# Recognition of a phage protein by an antibody Fv

The target is a phage protein: MNDVLEQRLAAKKRDLENQQEYFRIDMKNIEQSNYEDNAINALLYMKKLKTEIAELELVMQLKNTNEL

The starting Fv, numbered sequentially along each chain, is: VH: QVQLQESGPGLVKPSETLSLTCTVSGGSVTDSKYSWGWIRQPPGKGLEWIGSILSKERERYNPSLKSRVTISVDTSKNQFSLKMNSMTAADTAVYYCAREQRPYYDEDVSSPWKNNFYWGQGTLVTVSS VL: QSALTQPPSVSGAPGQRVAISCTGSSAILLDENGVHWYQQLPRTAPKLLIYGNSERASGVPDRFSGSQSGTSASLVITGLQPEDEADYFCQSLDRRNYRTVFGTGTKVTVL

A model of the two together, with the target as the first chain:
């Protein structure tokens, strides 16, 4: 259980880092016709990942304190 | 309805560069819902993803092939292309271009990742002296 | 190597049920990464059957179904027909490397 949760958390943090880098790339390439859609998609995915990371961290914190 | 048509040489000599082009009709290579990919299949064997391109500087490559592969887009011709250097006999395969569904575009919060492909017809590339 | 393992072959008589497993390594968490299934008839390109674990592509008969549980996914064909004789591949995403991965493939033989 904790090993699976740790794997999920690590994967989501990796995804967040990738989306942050994609956003930087999109902002460098404003001459591309699809840059706005790409940047919006990266931001939406970053918001989703941040929520999921916070939820997993809370679950893991509560298990470590035996409050679950 | 989108259609994908591969074009390029069917025979490549060892050590030379493979160059393939995929022409997209019924859709646009700049459509933000999709990325554009190449997949190969050696005769009688399984499928190997080579790479996909969303836009300039947003390419993804199979790590095993990354050092010798370049994928690019020509928006004026509505095409995307594959270049693969240093071809060997092990690179003999059917090469498919494909449209890849992009995950998290038009997000549904509970949906699993959807990176499925819509495939071209494929072109056999033989590496032989 | 492929990160998605499938049995090399399965067989059944017409009208029977066959199931094809697709098993991910610990690095591929199938419960968050959609699993897609393709049918490849001889000398043709793969065709999408199932996407997002269980959604049928347009025109696919309801005797094809997909499911996912834990680290494994399954394609089930009921009422097996002679035209179902083909190779079948699963596909998912290795999110650590942002790599598209295919299963090893399963040949379905209709007896």
């Amino acid at each position: 259980m904790n090993d699976v949760l740790e794997q999920r958390l690590a994967a989501k943090k990796r995804d967040l880092e990738n989306q942050q880098e994609y956003f930087r790339i999109d902002m460098k390439n404003i001459e591309q016709s699809n840059y706005e859609d790409n940047a919006i998609n990266a931001l939406l995915y970053m918001k989703k990942l941040k929520t999921e990371i916070a939820e997993l961290e809370l679950v893991m914190q509560l298990k470590n304190t035996n409050e679950l | 309805q989108v259609q994908l048509q591969e074009s390029g040489p069917g025979l490549v000599k060892p050590s030379e560069t493979l160059s393939l082009t995929c022409t997209v009709s019924g859709g646009s290579v700049t459509d933000s819902k999709y990325s554009w990919g190449w997949i190969r299949q050696p005769p009688g064997k399984g499928l190997e993803w080579i790479g996909s391109i969303l836009s300039k500087e947003r390419e993804r490559y199979n790590p095993s092939l990354k050092s010798r592969v370049t994928i690019s887009v020509d928006t004026s011709k509505n095409q995307f292309s594959l270049k693969m250097n240093s071809m060997t006999a092990a690179d003999t395969a059917v090469y498919y271009c494909a449209r890849e569904q992009r995950p998290y575009y038009d997000e549904d919060v509970s949906s699993p990742w959807k990176n499925n492909f819509y495939w071209g017809q494929g072109t056999l590339v033989t590496v032989s002296s | 190597q492929s990160a998605l393992t499938q049995p090399p072959s399965v067989s059944g008589a017409p009208g029977q049920r066959v199931a094809i497993s697709c098993t991910g390594s610990s690095a591929i968490l199938l419960d968050e990464n959609g699993v897609h299934w393709y049918q490849q008839l001889p000398r043709t390109a793969p065709k999408l059957l199932i996407y997002g674990n269980s959604e049928r592509a347009s025109g696919v008969p309801d005797r094809f179904s997909g499911s996912q549980s834990g680290t494994s996914a399954s394609l089930v064909i009921t009422g097996l027909q002679p035209e179902d004789e083909a190779d079948y591949f699963c596909q998912s995403l290795d999110r650590r490397n942002y790599r598209t991965v295919f299963g090893t493939g399963t040949k379905v033989t209709v007896l």

All structures and binding outcomes here are predictions from modeled complexes, not measurements.

## CDR-H3 and the light-chain loops

The first design combines VH Ser110Gly and VL Arg96Ile. Ser110 has no steady target contact, and Arg96 only grazes target Gln7 and Arg14. Following these mutations, the complex shows improved predicted binding, and this design becomes the parent sequence. Gly110 makes no steady contact, but Ile96 packs against target Gln7, Ala10 and Ala11. A hydrophobic side chain plausibly suits this alanine patch better than a charge near Arg14, although either mutation could be responsible.

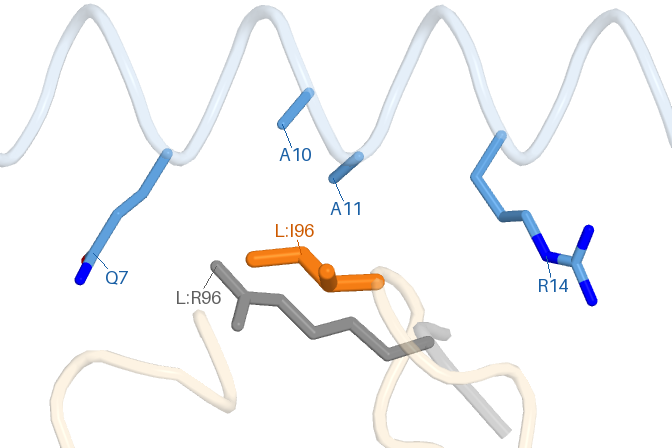
VL Arg96Ile beside target Gln7, Ala10, Ala11 and Arg14, with the old side chain gray, the new one orange and target residues blue. In every panel, a dashed line is a polar contact in that particular model; only those that persist from model to model count as bonds in the text.

VH Tyr105Glu and VL Ser26Lys replace a ring lying against target Tyr45 and Lys48 and a hydroxyl hydrogen-bonded to target Gln7. This variant is predicted to bind far less tightly than the parent sequence. No reliable pose emerges. Losing the aromatic packing is a plausible cause, but the lysine may contribute.

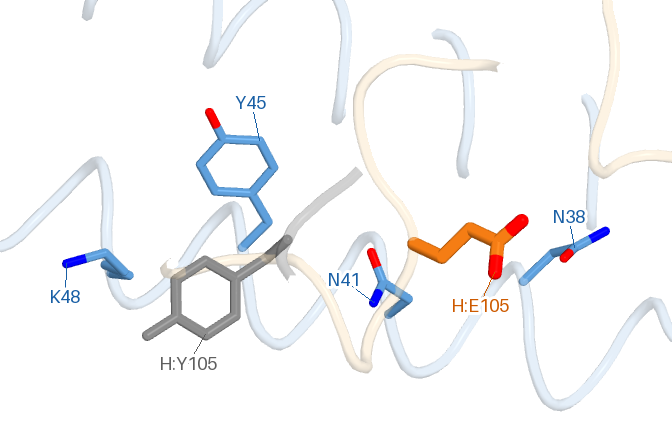
VH Tyr105Glu, laid onto the earlier pose, near target Asn41, Tyr45 and Lys48.

The next design pairs VH Ser55Lys with VL Asp31Asn. Ser55 brushes target Ile25 and Asn29, while Asp31 forms a salt bridge with target Arg8. In the model, the pair seems to hurt binding severely, leaving the placement of the Fv uncertain. Asparagine cannot supply the charge for that bridge, and lysine may crowd position 55; the effects cannot be separated.

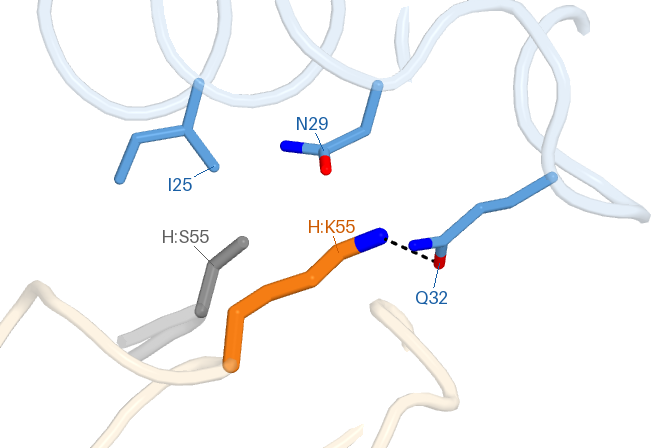
VH Ser55Lys near target Ile25, Asn29 and Gln32.

VH Glu107Tyr and VH Pro112Leu alter residues with no steady target contact. The variant's predicted affinity is roughly maintained, and neither mutation is kept. Tyr107 packs on target Leu44 and hydrogen-bonds to the backbone of Leu44 and Tyr45, while Leu112 stays uninvolved. Added contacts do not necessarily bring a net gain.

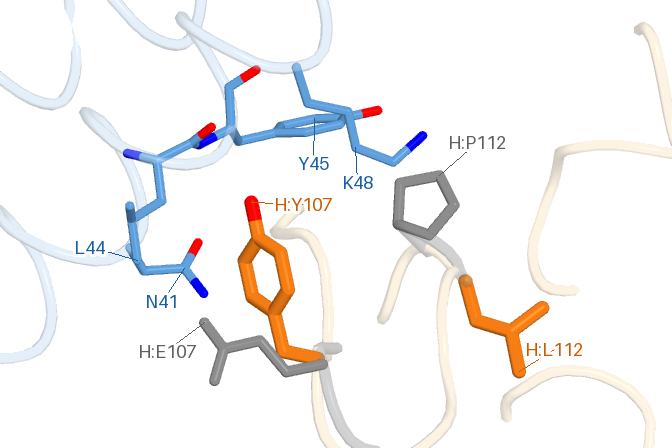
VH Glu107Tyr and Pro112Leu with target Asn41, Leu44, Tyr45 and Lys48.

VL Glu32Ile replaces the salt-bridge partner of target Lys12. With this mutation, the modeled binder appears to bind less tightly. Isoleucine merely skims target Arg8 and Lys12, and a new bridge from VH Glu57 to target Arg24 does not compensate. This basic patch probably favors a carboxylate.

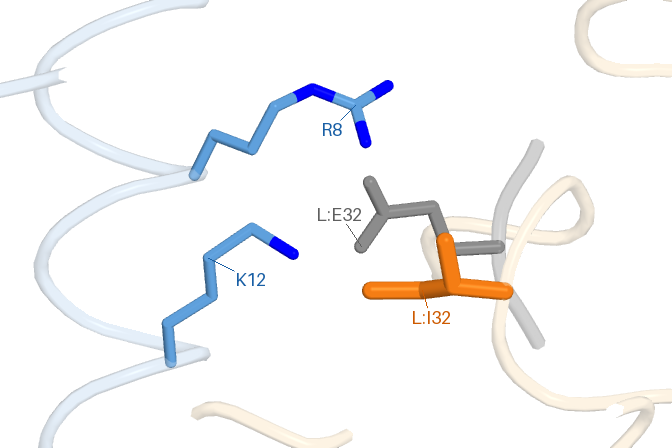
VL Glu32Ile beside target Arg8 and Lys12.

VH Glu107Gln alters a residue without steady contacts, and the accompanying VL Tyr98Arg replaces a ring packed on target Arg14 and Asn18. Following these mutations, the complex shows impaired predicted binding. Gln107 packs on target Leu44. Arg98 forms a salt bridge with target Glu17 and a hydrogen bond with Asn18, but lies against the like-charged Arg14. That repulsion may outweigh the gains, though the glutamine is not tested alone.

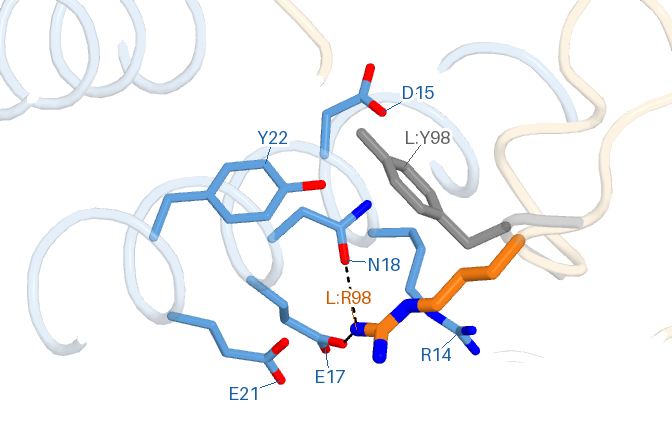
VL Tyr98Arg among target Arg14, Asp15, Glu17 and Asn18.

## Loop positions at the rim of the interface

VH Ser55Gly and VL Ser26Thr revisit the serine that brushes target Ile25 and Asn29 and the serine that hydrogen-bonds to target Gln7. This variant is predicted to bind more tightly and becomes the parent sequence. Gly55 only grazes Ile25, and Thr26 loses the hydrogen bond, so the contacts do not explain the gain. Glycine may ease the CDR-H2 turn, but neither mutation is isolated.

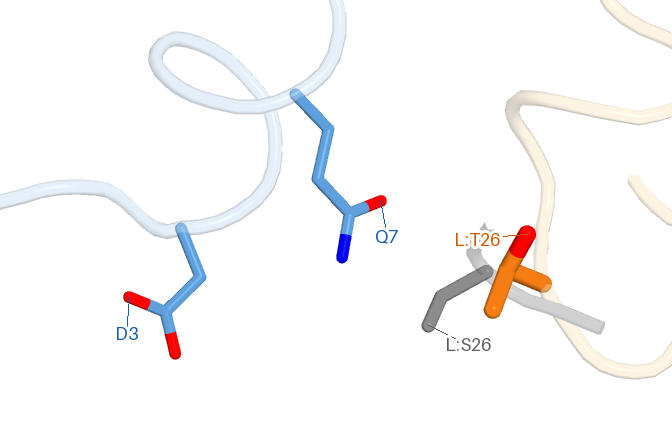
VL Ser26Thr near target Asp3 and Gln7.

VH Ser111Tyr enlarges a residue that has no steady target contact. The mutation seems to hurt computed binding. The tyrosine finds no partner either, while hydrogen bonds are lost from VH Thr30, Asp31 and Arg102 to target Gln32, Asn34 and the Asn38 backbone, respectively. Its bulk may disturb the loops indirectly.

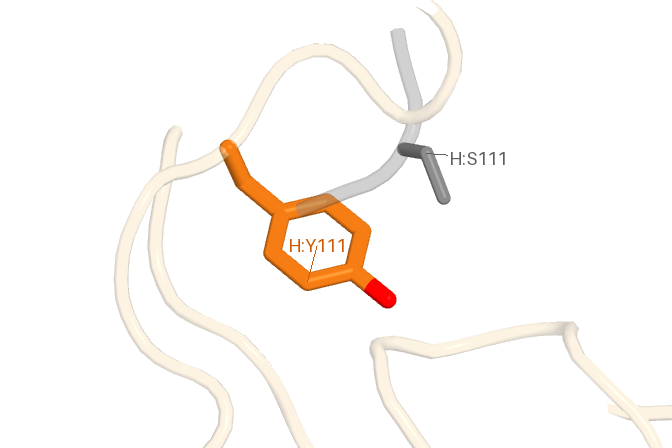
VH Ser111Tyr, with the old binder laid onto the new pose and no target residue close enough to draw.

VH Ser32Thr adds a methyl group to a residue hydrogen-bonded to target Asp26. Predicted affinity is essentially maintained, and the parent sequence stands. Threonine keeps the bond and adds packing on target Ile25 and Asn29, suggesting that either small hydroxyl residue serves.

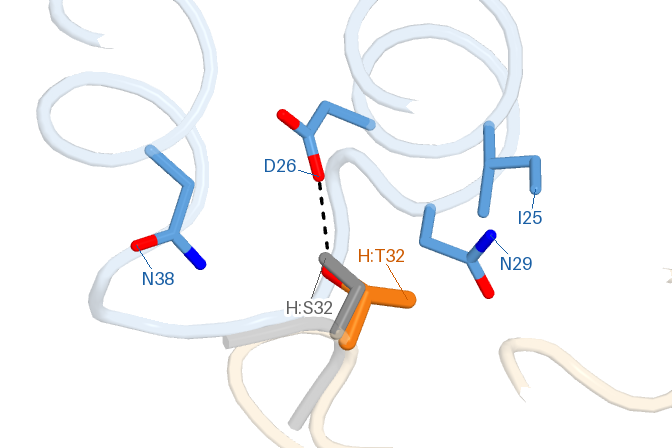
VH Ser32Thr among target Ile25, Asp26, Asn29 and Asn38.

VH Ser28Gln lengthens a side chain in glancing contact with target Gln32. With it, the binder is expected to bind about as tightly, and the mutation is not retained. Glutamine touches Gln32 just as lightly, consistent with a tolerant edge position.

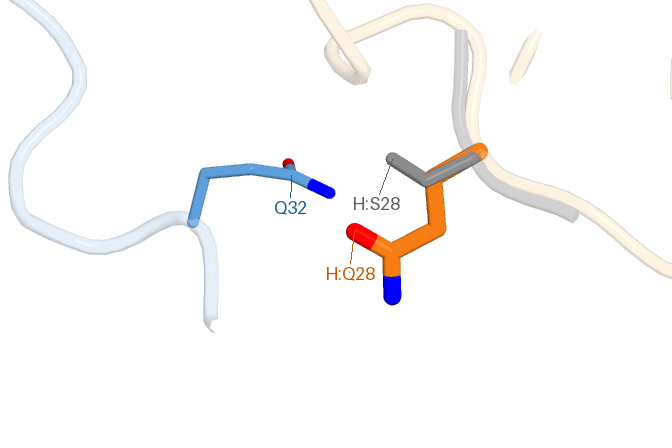
VH Ser28Gln beside target Gln32.

## The heavy chain around target Tyr22 and Ile25

VH Pro103Asp replaces a proline that packs on target Tyr22 and makes a backbone hydrogen bond to target Gln19. Following the mutation, the complex shows greatly impaired predicted binding. The model yields no dependable pose. Aspartate probably both loosens CDR-H3 and puts a charge where a nonpolar ring fits.

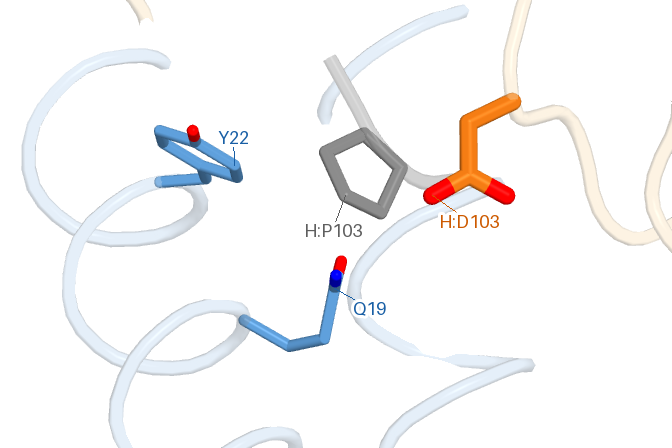
VH Pro103Asp near target Gln19 and Tyr22.

VH Asp31Tyr is tested with VH Gly55Leu. Asp31 packs on target Gln32 and hydrogen-bonds to Asn34, while Gly55 grazes target Ile25. This variant is predicted to bind less tightly than the parent sequence. Both larger side chains make only slight contact, the Asn34 bond disappears, and VH Ser32 switches from target Asp26 to Asn38. Bulk at either site may disrupt this polar network.

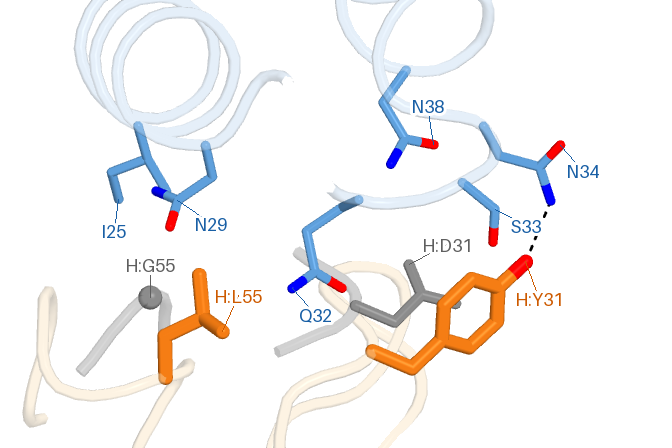
VH Asp31Tyr and Gly55Leu with target Ile25, Asn29, Gln32, Ser33 and Asn34.

VH Leu54Lys and VH Arg58Tyr come next. Leu54 packs on target Tyr22 and Ile25; Arg58 packs on target Glu21 and Ile25 and hydrogen-bonds to Asn18. The pair seems to hurt predicted binding badly. Both replacements keep these contacts, and Tyr58 adds packing, although VH Thr30 and Ser32 lose their bonds to target Gln32 and Asp26. Burying lysine against a hydrophobic patch, or removing the positive charge beside Glu21, could explain the decline.

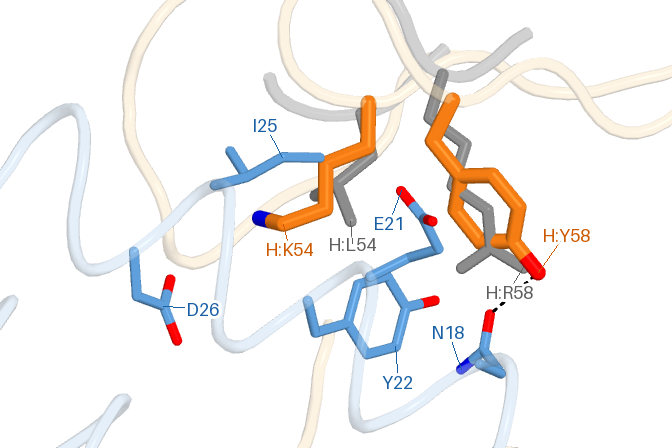
VH Leu54Lys and Arg58Tyr facing target Asn18, Glu21, Tyr22 and Ile25.

VH Arg58Lys changes that same arginine alone, with its contacts to target Asn18, Glu21 and Ile25. The variant's predicted affinity increases, making it the parent sequence. Lysine gives up the Asn18 bond but forms a salt bridge with Glu21 and packs on Tyr22 and Ile25. VH Ser28, Asp31 and Arg60 gain hydrogen bonds to target Gln32, Asn38 and Tyr22, respectively. The slimmer side chain probably places its charge better while its methylenes cover the hydrophobic surface.

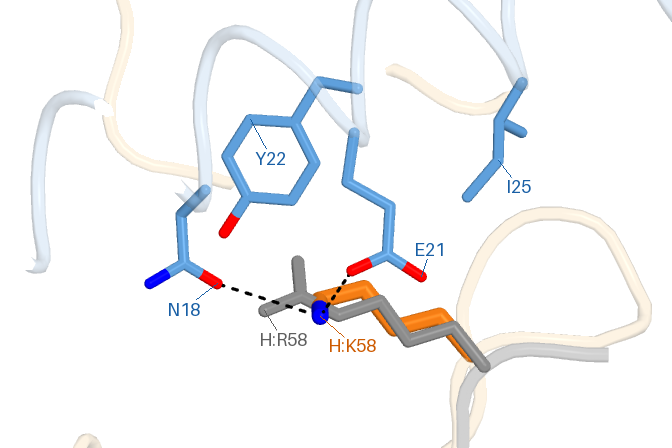
VH Arg58Lys beside target Asn18, Glu21, Tyr22 and Ile25.

## The CDR-H3 tyrosines and CDR-L1

VH Tyr104Val is combined with VL Glu32Gln. Tyr104 packs on target Asn41, while Glu32 pairs with target Lys12 and lies near the like-charged Asp15. With these mutations, the modeled binder appears to bind less tightly. Valine scarcely reaches target Asn41 and Tyr45, and glutamine only brushes Lys12. The lost salt bridge echoes VL Glu32Ile, though reduced packing may also matter.

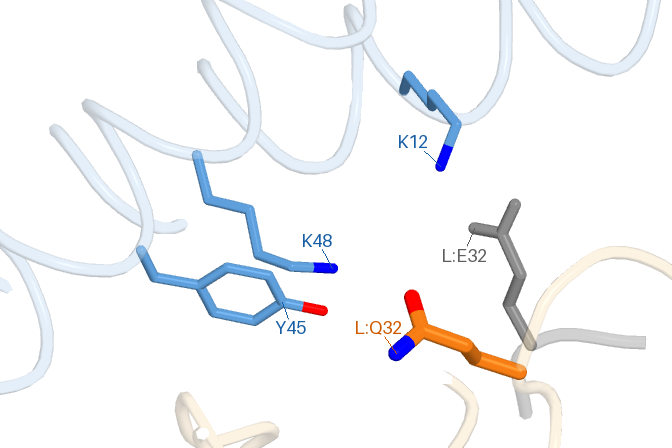
VL Glu32Gln with target Lys12, Tyr45 and Lys48.

VH Tyr105Asp replaces a residue that packs on target Leu44, Tyr45 and Lys48 and hydrogen-bonds through its backbone to Asn41. Following this mutation, the complex shows severely impaired predicted binding. Aspartate holds no steady contact, the pose shifts, and CDR-H1 loses contacts with target Gln32 and Asn38. Together with the glutamate design, this suggests that the site needs broad packing more than an acid near Lys48.

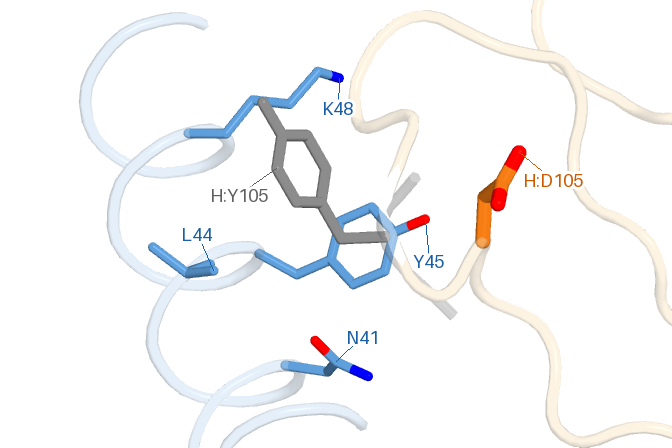
VH Tyr105Asp near target Asn41, Leu44, Tyr45 and Lys48.

## The assembled interface

The best design carries VH Ser55Gly, Arg58Lys and Ser110Gly with VL Ser26Thr and Arg96Ile. Its interface is confidently modeled, and it is predicted to bind far better than the starting Fv.

Its sequence is: VH: QVQLQESGPGLVKPSETLSLTCTVSGGSVTDSKYSWGWIRQPPGKGLEWIGSILGKEKERYNPSLKSRVTISVDTSKNQFSLKMNSMTAADTAVYYCAREQRPYYDEDVGSPWKNNFYWGQGTLVTVSS VL: QSALTQPPSVSGAPGQRVAISCTGSTAILLDENGVHWYQQLPRTAPKLLIYGNSERASGVPDRFSGSQSGTSASLVITGLQPEDEADYFCQSLDRINYRTVFGTGTKVTVL

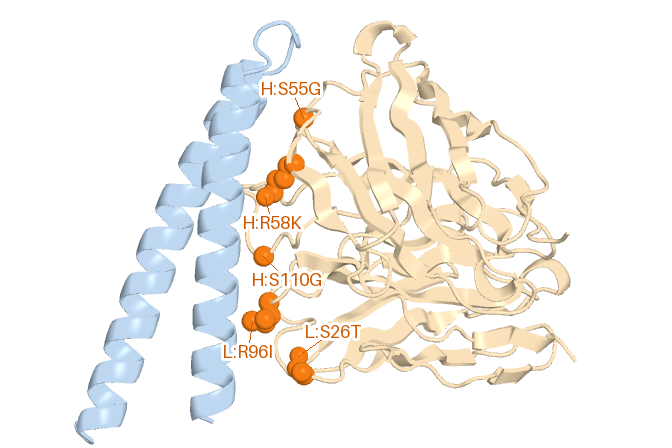
The final complex, with the target pale blue, the binder pale orange and side chains that differ from the start as orange spheres.

The predictions favor nonpolar packing supported by matched charges. The clearest evidence, from single mutations, supports VH Tyr105 against target Leu44, Tyr45 and Lys48, VH Pro103 against target Tyr22, VH Lys58 beside target Glu21, and VL Glu32 opposite target Lys12.

Paired mutations more tentatively favor hydrophobic side chains at VH 54 and VL 96, an acid at VL 31 facing target Arg8, aspartate at VH 31, tyrosines at VH 104 and VL 98, and glycine at VH 55. Either serine or threonine at VH 32 serves target Asp26.

The predictions disfavor acids at VH 103 and 105, loss of the CDR-L1 negative charges, and added bulk at VH 111 and possibly VH 55.